# Mutating an antibody against a MerR family regulator

The target is a MerR family transcriptional regulator from Leeuwenhoekiella, possibly a single domain of it: MSTTNYIPVHELCAQYRIEQTFITELHEKGVLEVIRVEQSLCLPHESIATFEKIMRIHAELDINIEGIDVILNLLDKIEDLNKQLIKTQNRLRIYE

The starting binder is an antibody Fv: VH: QVQLQQSGPRLVRPSQTLSLTCAISGDSISDSGVKWSWIRQSPSRGLEWLGRTSFVSKWKNDYAVSVKSRITVNPDTSRNQFTLQLNSVTPEDTALYYCARSKLILLGDFAYVIDYWGQGTLVTVSS VL: QSALTQPASVSGSPGQSITISCTGTSSDVGLSSSVNWYQQHPDKAPKVLLYEVNHRFSGVSSRFSGSKSGNTASLTISGLQAEDQADYHCSSFPYPEYRVFGGGTKLTVL

Predicted complex (target, then binder):
Amino acid sequence: MSTTNYIPVHELCAQYRIEQTFITELHEKGVLEVIRVEQSLCLPHESIATFEKIMRIHAELDINIEGIDVILNLLDKIEDLNKQLIKTQNRLRIYE
Amino acid sequence: QVQLQQSGPRLVRPSQTLSLTCAISGDSISDSGVKWSWIRQSPSRGLEWLGRTSFVSKWKNDYAVSVKSRITVNPDTSRNQFTLQLNSVTPEDTALYYCARSKLILLGDFAYVIDYWGQGTLVTVSS
Amino acid sequence: QSALTQPASVSGSPGQSITISCTGTSSDVGLSSSVNWYQQHPDKAPKVLLYEVNHRFSGVSSRFSGSKSGNTASLTISGLQAEDQADYHCSSFPYPEYRVFGGGTKLTVL
Repeated sequence: MSTTNYIPVHELCAQYRIEQTFITELHEKGVLEVIRVEQSLCLPHESIATFEKIMRIHAELDINIEGIDVILNLLDKIEDLNKQLIKTQNRLRIYE
Repeated sequence: QVQLQQSGPRLVRPSQTLSLTCAISGDSISDSGVKWSWIRQSPSRGLEWLGRTSFVSKWKNDYAVSVKSRITVNPDTSRNQFTLQLNSVTPEDTALYYCARSKLILLGDFAYVIDYWGQGTLVTVSS
Repeated sequence: QSALTQPASVSGSPGQSITISCTGTSSDVGLSSSVNWYQQHPDKAPKVLLYEVNHRFSGVSSRFSGSKSGNTASLTISGLQAEDQADYHCSSFPYPEYRVFGGGTKLTVL
């Protein structure tokens, strides 16, 4: 592990037994951001959880990258709606 | 409510095939939201995941590397059950065998959780 | 051996808090969000307590909590009760072919 802030893409590919082209396709479609550090492609550590989620959707549900993009966007919308619901419920409690 | 009921012989001789069945009630074996697994437990190795079968668009099997050459997990949609076959057993395969259901928790991070277990079948491999 | 390391046993008195550790590598614990905890009473199948390090499964008491630091995940049981006496297993399932459990920890309530 080179630093605490990122992991090289080749290490991810080795650990998760995937082709590097899968990760570059995720990046090209805007689903996952990779960065270049000292001539190596790397994934920021804060993005590991998102990467693992992508891998679970891809491998467990047999869904392609385009579908993964849709799913991730829908999950973000659900999270936003849930936050709005909680905020609305808290405002109602003020007037009770 | 989901229940998993196991059946199969408790004694198997070395070099034979261990065969267990898991009957499912309260869910369908073809439920695309879940996976159907076999897990074993022994004092020396603890819990050990063996393999699974699942249906999304087609049937897929995934097996642990340690047993991949000897294991088969088969779904039976007509009986709503799945089986474990482990070939060429040795005394090292003596364990308490569980079938189990695994579920992805869809809201959040798609966490993979084993939420239902069979009652367990102690299988002894000896002559 | 187990891919994840747990202490063989821990003990505590009623009302105390105890912590059970689960140590792995960067790929199964450190960077992975897929750490689960299971409780197993004698002669019973395991039951899920926590998933994704610190999320309680439905119906699990708030006395159970989880955390992670570096390559070590931890299960903490506060307000220890007699019925907490059981075996506790951690697991990591980062992808379909890599599913590992810890060796298990026997909790004794004194």

The site is mostly helical. Target Glu52, Lys53, Arg56 and Glu60 supply charge, while Ile57, Leu61, Ile71 and Leu75 offer a hydrophobic surface. HC and LC mark the binder's heavy and light chains, each numbered sequentially.

All structures here, and all verdicts on whether a mutation helps, hurts or preserves binding, are computed rather than measured.

## Step 1: HC D109L

Would HC D109L strengthen the binder's grip? No, predicted binding stays roughly where it was.

HC Asp109, in CDR-H3, forms a salt bridge with target Lys53 and a backbone hydrogen bond to target Arg56. Leucine cannot be placed reliably, but it has no charge, so the salt bridge seems dispensable. The starting design remains the running best.

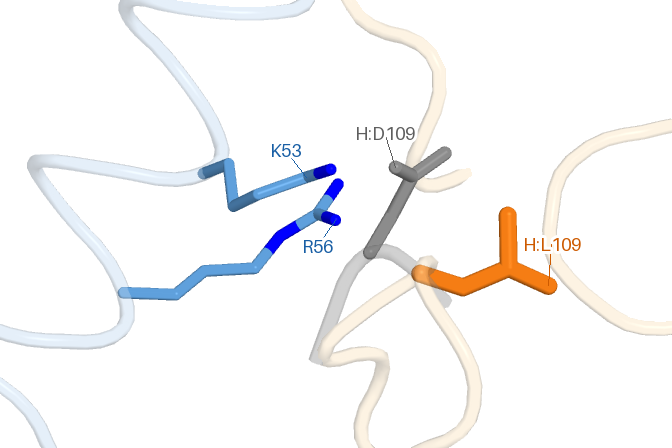
HC D109L beside target Lys53 and Arg56, with the old side chain gray, the new one orange and target residues blue. These views use one predicted model apiece and draw its polar contacts as dashes; only those that persist from model to model count as bonds in the text.

## Step 2: HC F110Y and LC L31V

What follows from pairing HC F110Y with LC L31V? Reduced predicted binding, so neither is kept.

HC Phe110, in CDR-H3, nestles against target Lys53, Ile57, Leu61, Ile71 and Leu75. LC Leu31, in CDR-L1, meets target His45 and Ile48. The new arrangement is uncertain: a hydroxyl may suit the greasy patch poorly, or the shorter valine may lose reach.

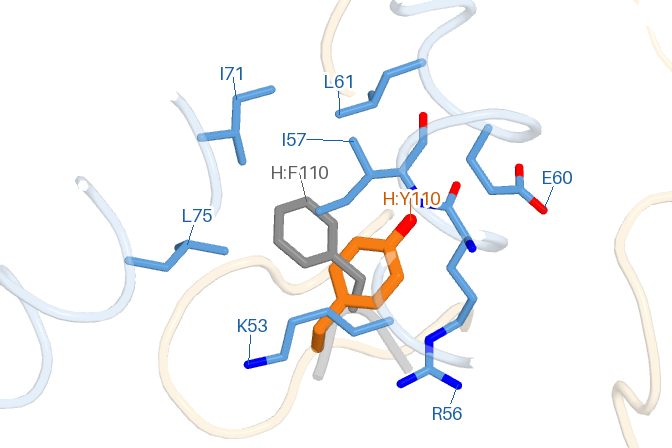
HC F110Y among target Lys53, Arg56, Ile57, Glu60, Leu61, Ile71 and Leu75.

## Step 3: LC S34Y

What's the binding outcome of LC S34Y? No meaningful shift is predicted, and serine stays.

LC Ser34, in CDR-L1, hydrogen-bonds to target Arg56. Where the much larger tyrosine settles is unclear, but the result suggests that a small side chain is not essential here.

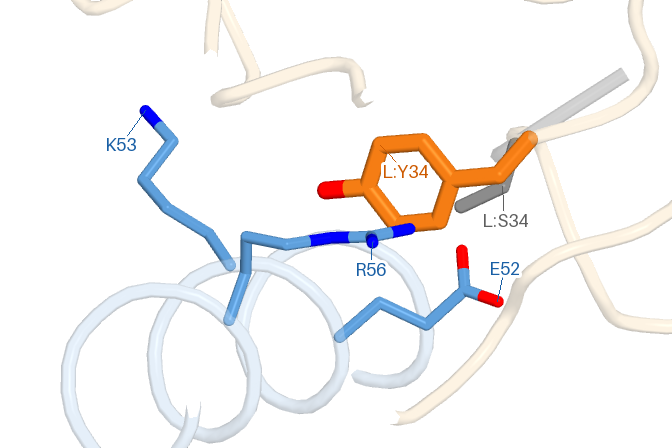
LC S34Y near target Glu52, Lys53 and Arg56.

## Step 4: LC S32G

Weaker or stronger: the binder with LC S32G? Weaker, by prediction, so the mutation is dropped.

LC Ser32, in CDR-L1, hydrogen-bonds to target Glu52. Glycine removes a hydroxyl well suited to a carboxylate and loosens the backbone. Either could explain the loss, though there is no dependable structure to check.

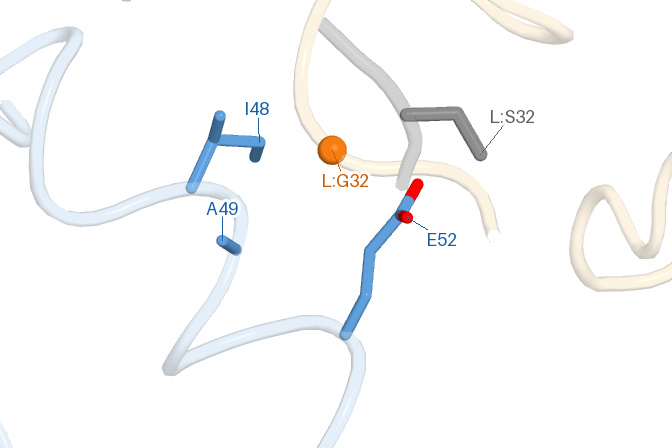
LC S32G near target Ile48, Ala49 and Glu52.

## Step 5: HC D109W

If the running best acquires HC D109W, which way does binding move? Probably nowhere: the prediction is flat, and aspartate stays.

Tryptophan's own contacts are unresolved, but it cannot keep the salt bridge to target Lys53. As with leucine, trading charge for bulk appears to bring no net benefit.

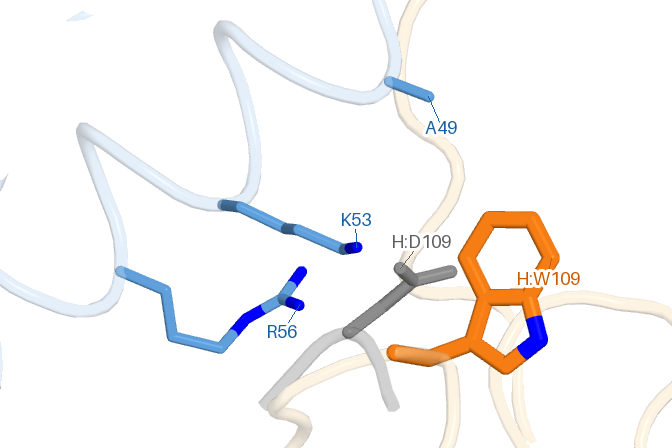
HC D109W beside target Ala49, Lys53 and Arg56.

## Step 6: HC F110Y and LC S32N

What do HC F110Y and LC S32N do together? They impair predicted binding and are set aside.

Tyrosine again adds polarity where HC Phe110 meets the hydrophobic patch, while asparagine may disturb the hydrogen bond from LC Ser32 to target Glu52. The variant has no trustworthy pose. F110Y has now appeared in two losing pairs, which is suggestive but does not isolate it.

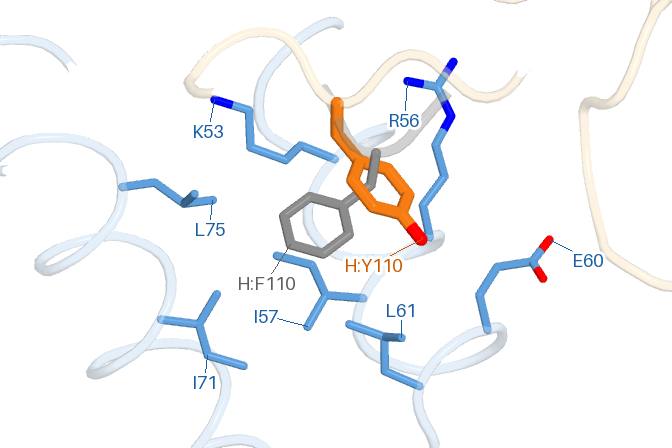
HC F110Y surrounded by target Lys53, Arg56, Ile57, Glu60, Leu61, Ile71 and Leu75.

## Step 7: LC E52R

Would LC E52R tighten the grip? No, it weakens the modelled grip, and glutamate stays.

LC Glu52, in CDR-L2, has no steady target contact, and the arginine's placement is uncertain, so contacts do not explain this. One possibility is repulsion between the new positive charge and nearby target Arg56.

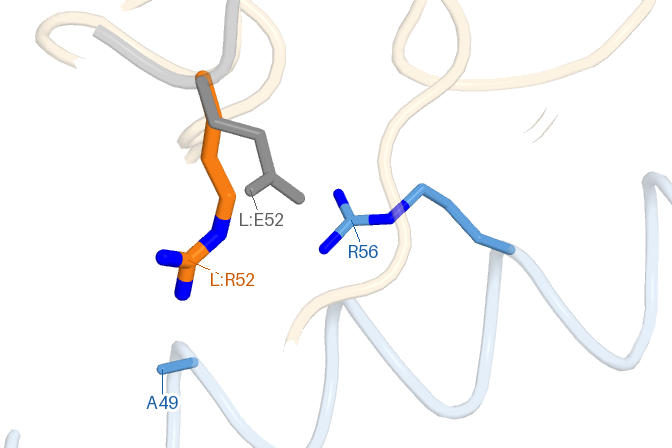
LC E52R near target Ala49 and Arg56.

## Step 8: LC S33T

What is the consequence of LC S33T? Predicted binding is unaltered, as is the running best.

LC Ser33, in CDR-L1, hydrogen-bonds to target Glu52 through its backbone. Threonine could plausibly do the same despite its extra methyl group, although the model cannot settle this.

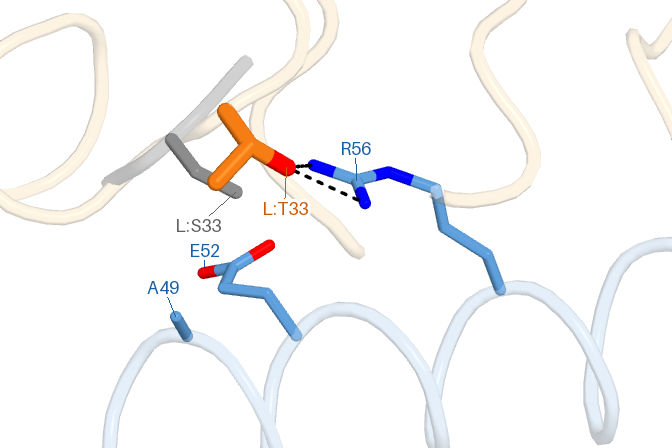
LC S33T beside target Ala49, Glu52 and Arg56.

## Step 9: HC F110N and LC Y95F

What's the outcome of HC F110N with LC Y95F? A reduction in predicted binding, so both are discarded.

Asparagine replaces the ring on the target's hydrophobic patch with a small polar group. In CDR-L3, LC Tyr95 leans on target Tyr16 and hydrogen-bonds to the backbone of target Gln15, and phenylalanine lacks its hydroxyl. Either loss could matter, and the new contacts are unknown.

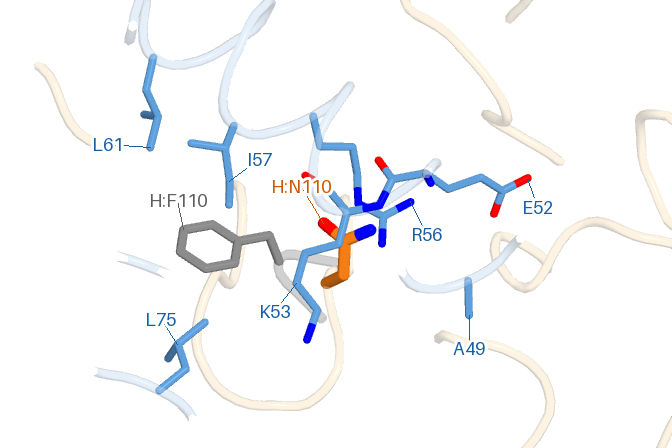
HC F110N, laid onto the earlier design's pose, with target Ala49, Glu52, Lys53, Arg56, Ile57, Leu61 and Leu75.

## Step 10: HC D109G

Weaker or stronger with HC D109G? Stronger, by prediction, and this becomes the running best.

Glycine gives up the salt bridge to target Lys53 but keeps the backbone hydrogen bond to target Arg56. Nearby, HC Leu106, Leu107 and Phe110 gain contact with target Leu75, Glu79 and Arg56, respectively. In exchange, HC Leu104 leaves target Leu61, LC Leu31 leaves target His45, and LC Ser34 loses its hydrogen bond to target Arg56.

Leucine and tryptophan also remove the charge, without gain. The benefit therefore probably comes from glycine's small size or backbone freedom, which may let CDR-H3 settle against the target.

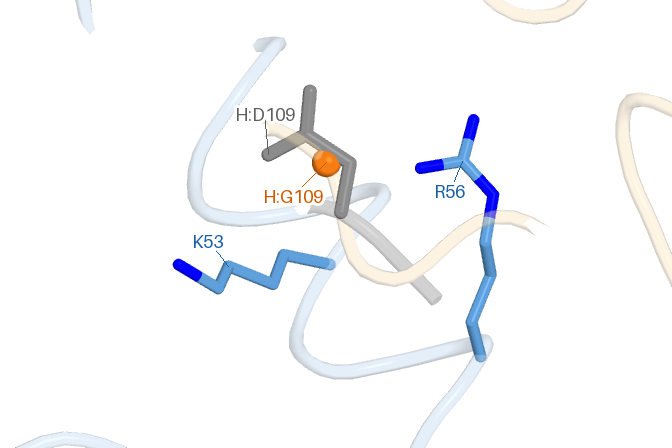
HC D109G beside target Lys53 and Arg56.

## Step 11: HC K35R

If the running best takes on HC K35R, where does binding go? It is expected to stay flat, so lysine is retained.

At this CDR-H1 position, both residues form a salt bridge with target Glu60 and hydrogen-bond to its backbone, which may explain the tie. Arginine loses lysine's packing against that residue. Contacts from HC Lys60, Leu106 and Leu107 to target Ala59, Leu75 and Glu79 also lapse, at no evident cost.

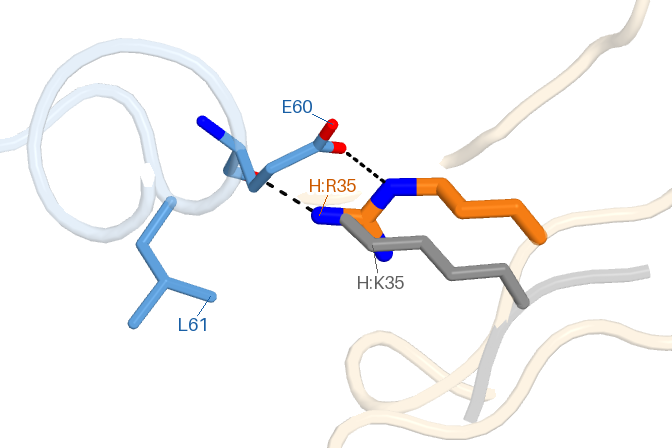
HC K35R beside target Glu60 and Leu61.

## Step 12: HC L106G

What does HC L106G do to binding? It severely impairs it in the prediction, and leucine stays.

HC Leu106, in CDR-H3, rests against target Leu75, a hydrophobic pairing glycine cannot reproduce. Yet that contact also disappears in step 11 without harm, so it is unlikely to be the whole story. Another glycine may leave the loop too floppy, though no reliable structure confirms this.

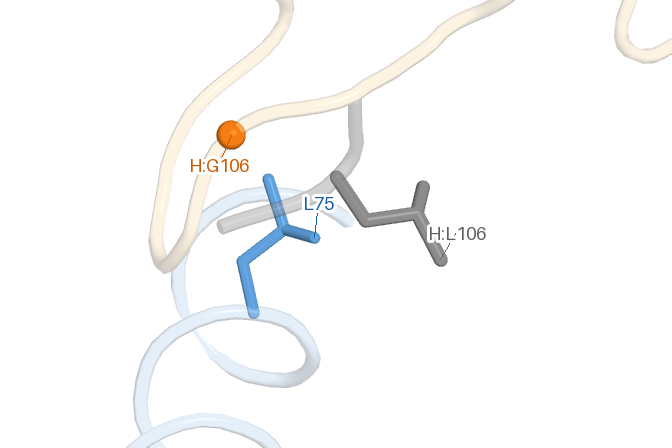
HC L106G, laid onto the earlier design's pose, with target Leu75.

## Step 13: LC S27H and LC S34L

Weaker or stronger with LC S27H and LC S34L? Neither, as computed, so this CDR-L1 pair is not kept.

Histidine still lies against target Gln15 but loses the backbone hydrogen bond that LC Ser27 makes to it. Leucine sits against target Arg56, which LC Ser34 only grazes. Elsewhere, HC Lys35 and Lys60 lose hydrogen bonds to the target backbone, and HC Phe110 loses its packing against target Arg56. Gains and losses may simply cancel.

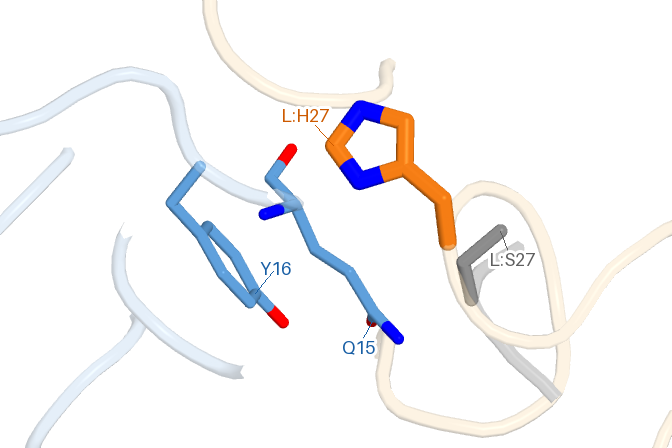
LC S27H beside target Gln15 and Tyr16.

## Step 14: HC G108P

What is the consequence of HC G108P? Greatly enhanced predicted binding, and a new running best.

HC Gly108, in CDR-H3, makes a backbone hydrogen bond to target Lys53, whereas proline only brushes that residue. Meanwhile, target Arg56 gains a salt bridge with LC Glu52 and loses a hydrogen bond with LC Ser33.

Proline's own contact hardly explains so large a gain. Its ring restricts the backbone, so it may hold the loop in a shape that fits the site, with the new salt bridge perhaps contributing.

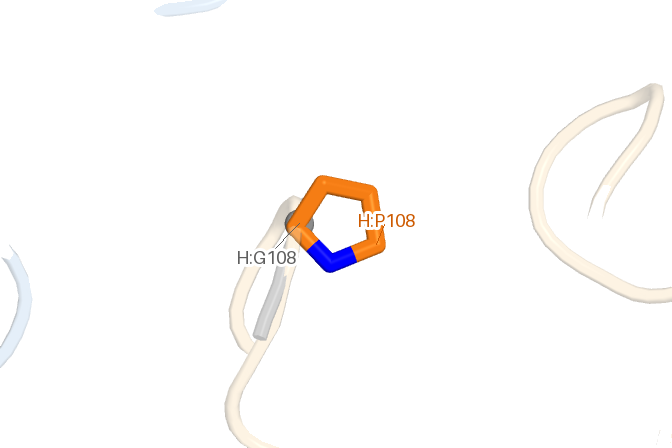
HC G108P, with no target residue close enough to be drawn.

## Step 15: HC K35R and HC Y112F

What's the outcome of HC K35R with HC Y112F? A predicted improvement, and both are carried forward.

HC Arg35 keeps lysine's salt bridge to target Glu60 and the hydrogen bond to its backbone, though not the packing. In CDR-H3, HC Phe112 lies against the same glutamate, as tyrosine did. These contacts offer no clear explanation.

K35R alone is neutral in step 11, which hints that removing the tyrosine hydroxyl matters. But that comparison predates G108P, so neither mutation can take sole credit.

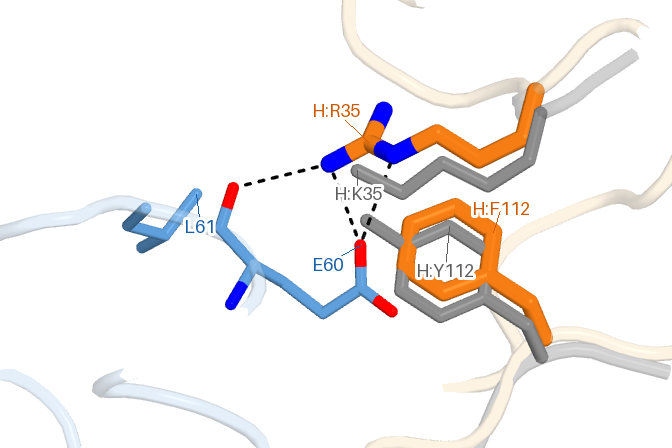
HC K35R and HC Y112F beside target Glu60 and Leu61.

## The resulting design

The overall best carries HC K35R, G108P, D109G and Y112F: VH: QVQLQQSGPRLVRPSQTLSLTCAISGDSISDSGVRWSWIRQSPSRGLEWLGRTSFVSKWKNDYAVSVKSRITVNPDTSRNQFTLQLNSVTPEDTALYYCARSKLILLPGFAFVIDYWGQGTLVTVSS VL: QSALTQPASVSGSPGQSITISCTGTSSDVGLSSSVNWYQQHPDKAPKVLLYEVNHRFSGVSSRFSGSKSGNTASLTISGLQAEDQADYHCSSFPYPEYRVFGGGTKLTVL

Its light chain is unchanged. It is predicted to bind far better than the starting design, and its interface is modelled with confidence.

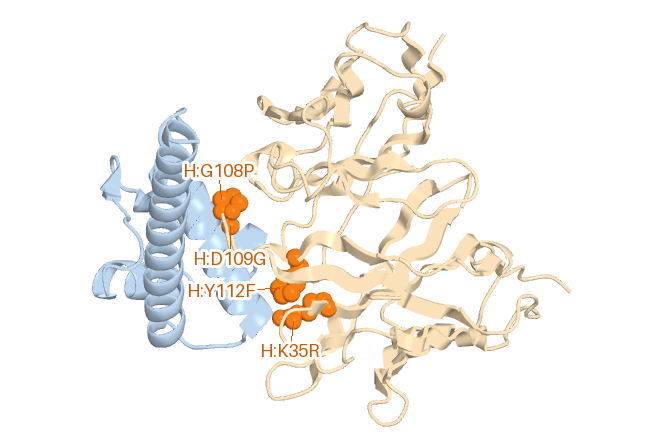
The final complex, with the target pale blue, the binder pale orange and side chains that differ from the start as orange spheres.

## What this target wants

The predictions favor a hydrophobic CDR-H3 with a particular backbone. HC Leu106 covers target Leu75, HC Leu107 meets target Ile78 and Glu79, and HC Phe110 lies across target Arg56, Ile57, Glu60 and Leu61. Between them, proline at HC 108 and glycine at HC 109 give the clearest individual gains. In the final model, their backbones hydrogen-bond to target Lys53 and Arg56, respectively.

Around this loop, the models favor complementary polar groups. Positive HC Arg35, HC Arg52 and LC Arg99 surround target Glu60, with aromatic HC Phe112 alongside. Negative LC Glu52 and Glu97 pair with target Arg56 and Arg17, and LC Ser32 offers a hydroxyl to target Glu52.

The predictions argue against glycine at HC 106 or LC 32, and against arginine at LC 52. More polar replacements for HC Phe110 also look risky, although they appear only in pairs. Extra bulk at HC 109 or at LC 27, 33 and 34 is tolerated but brings no predicted gain.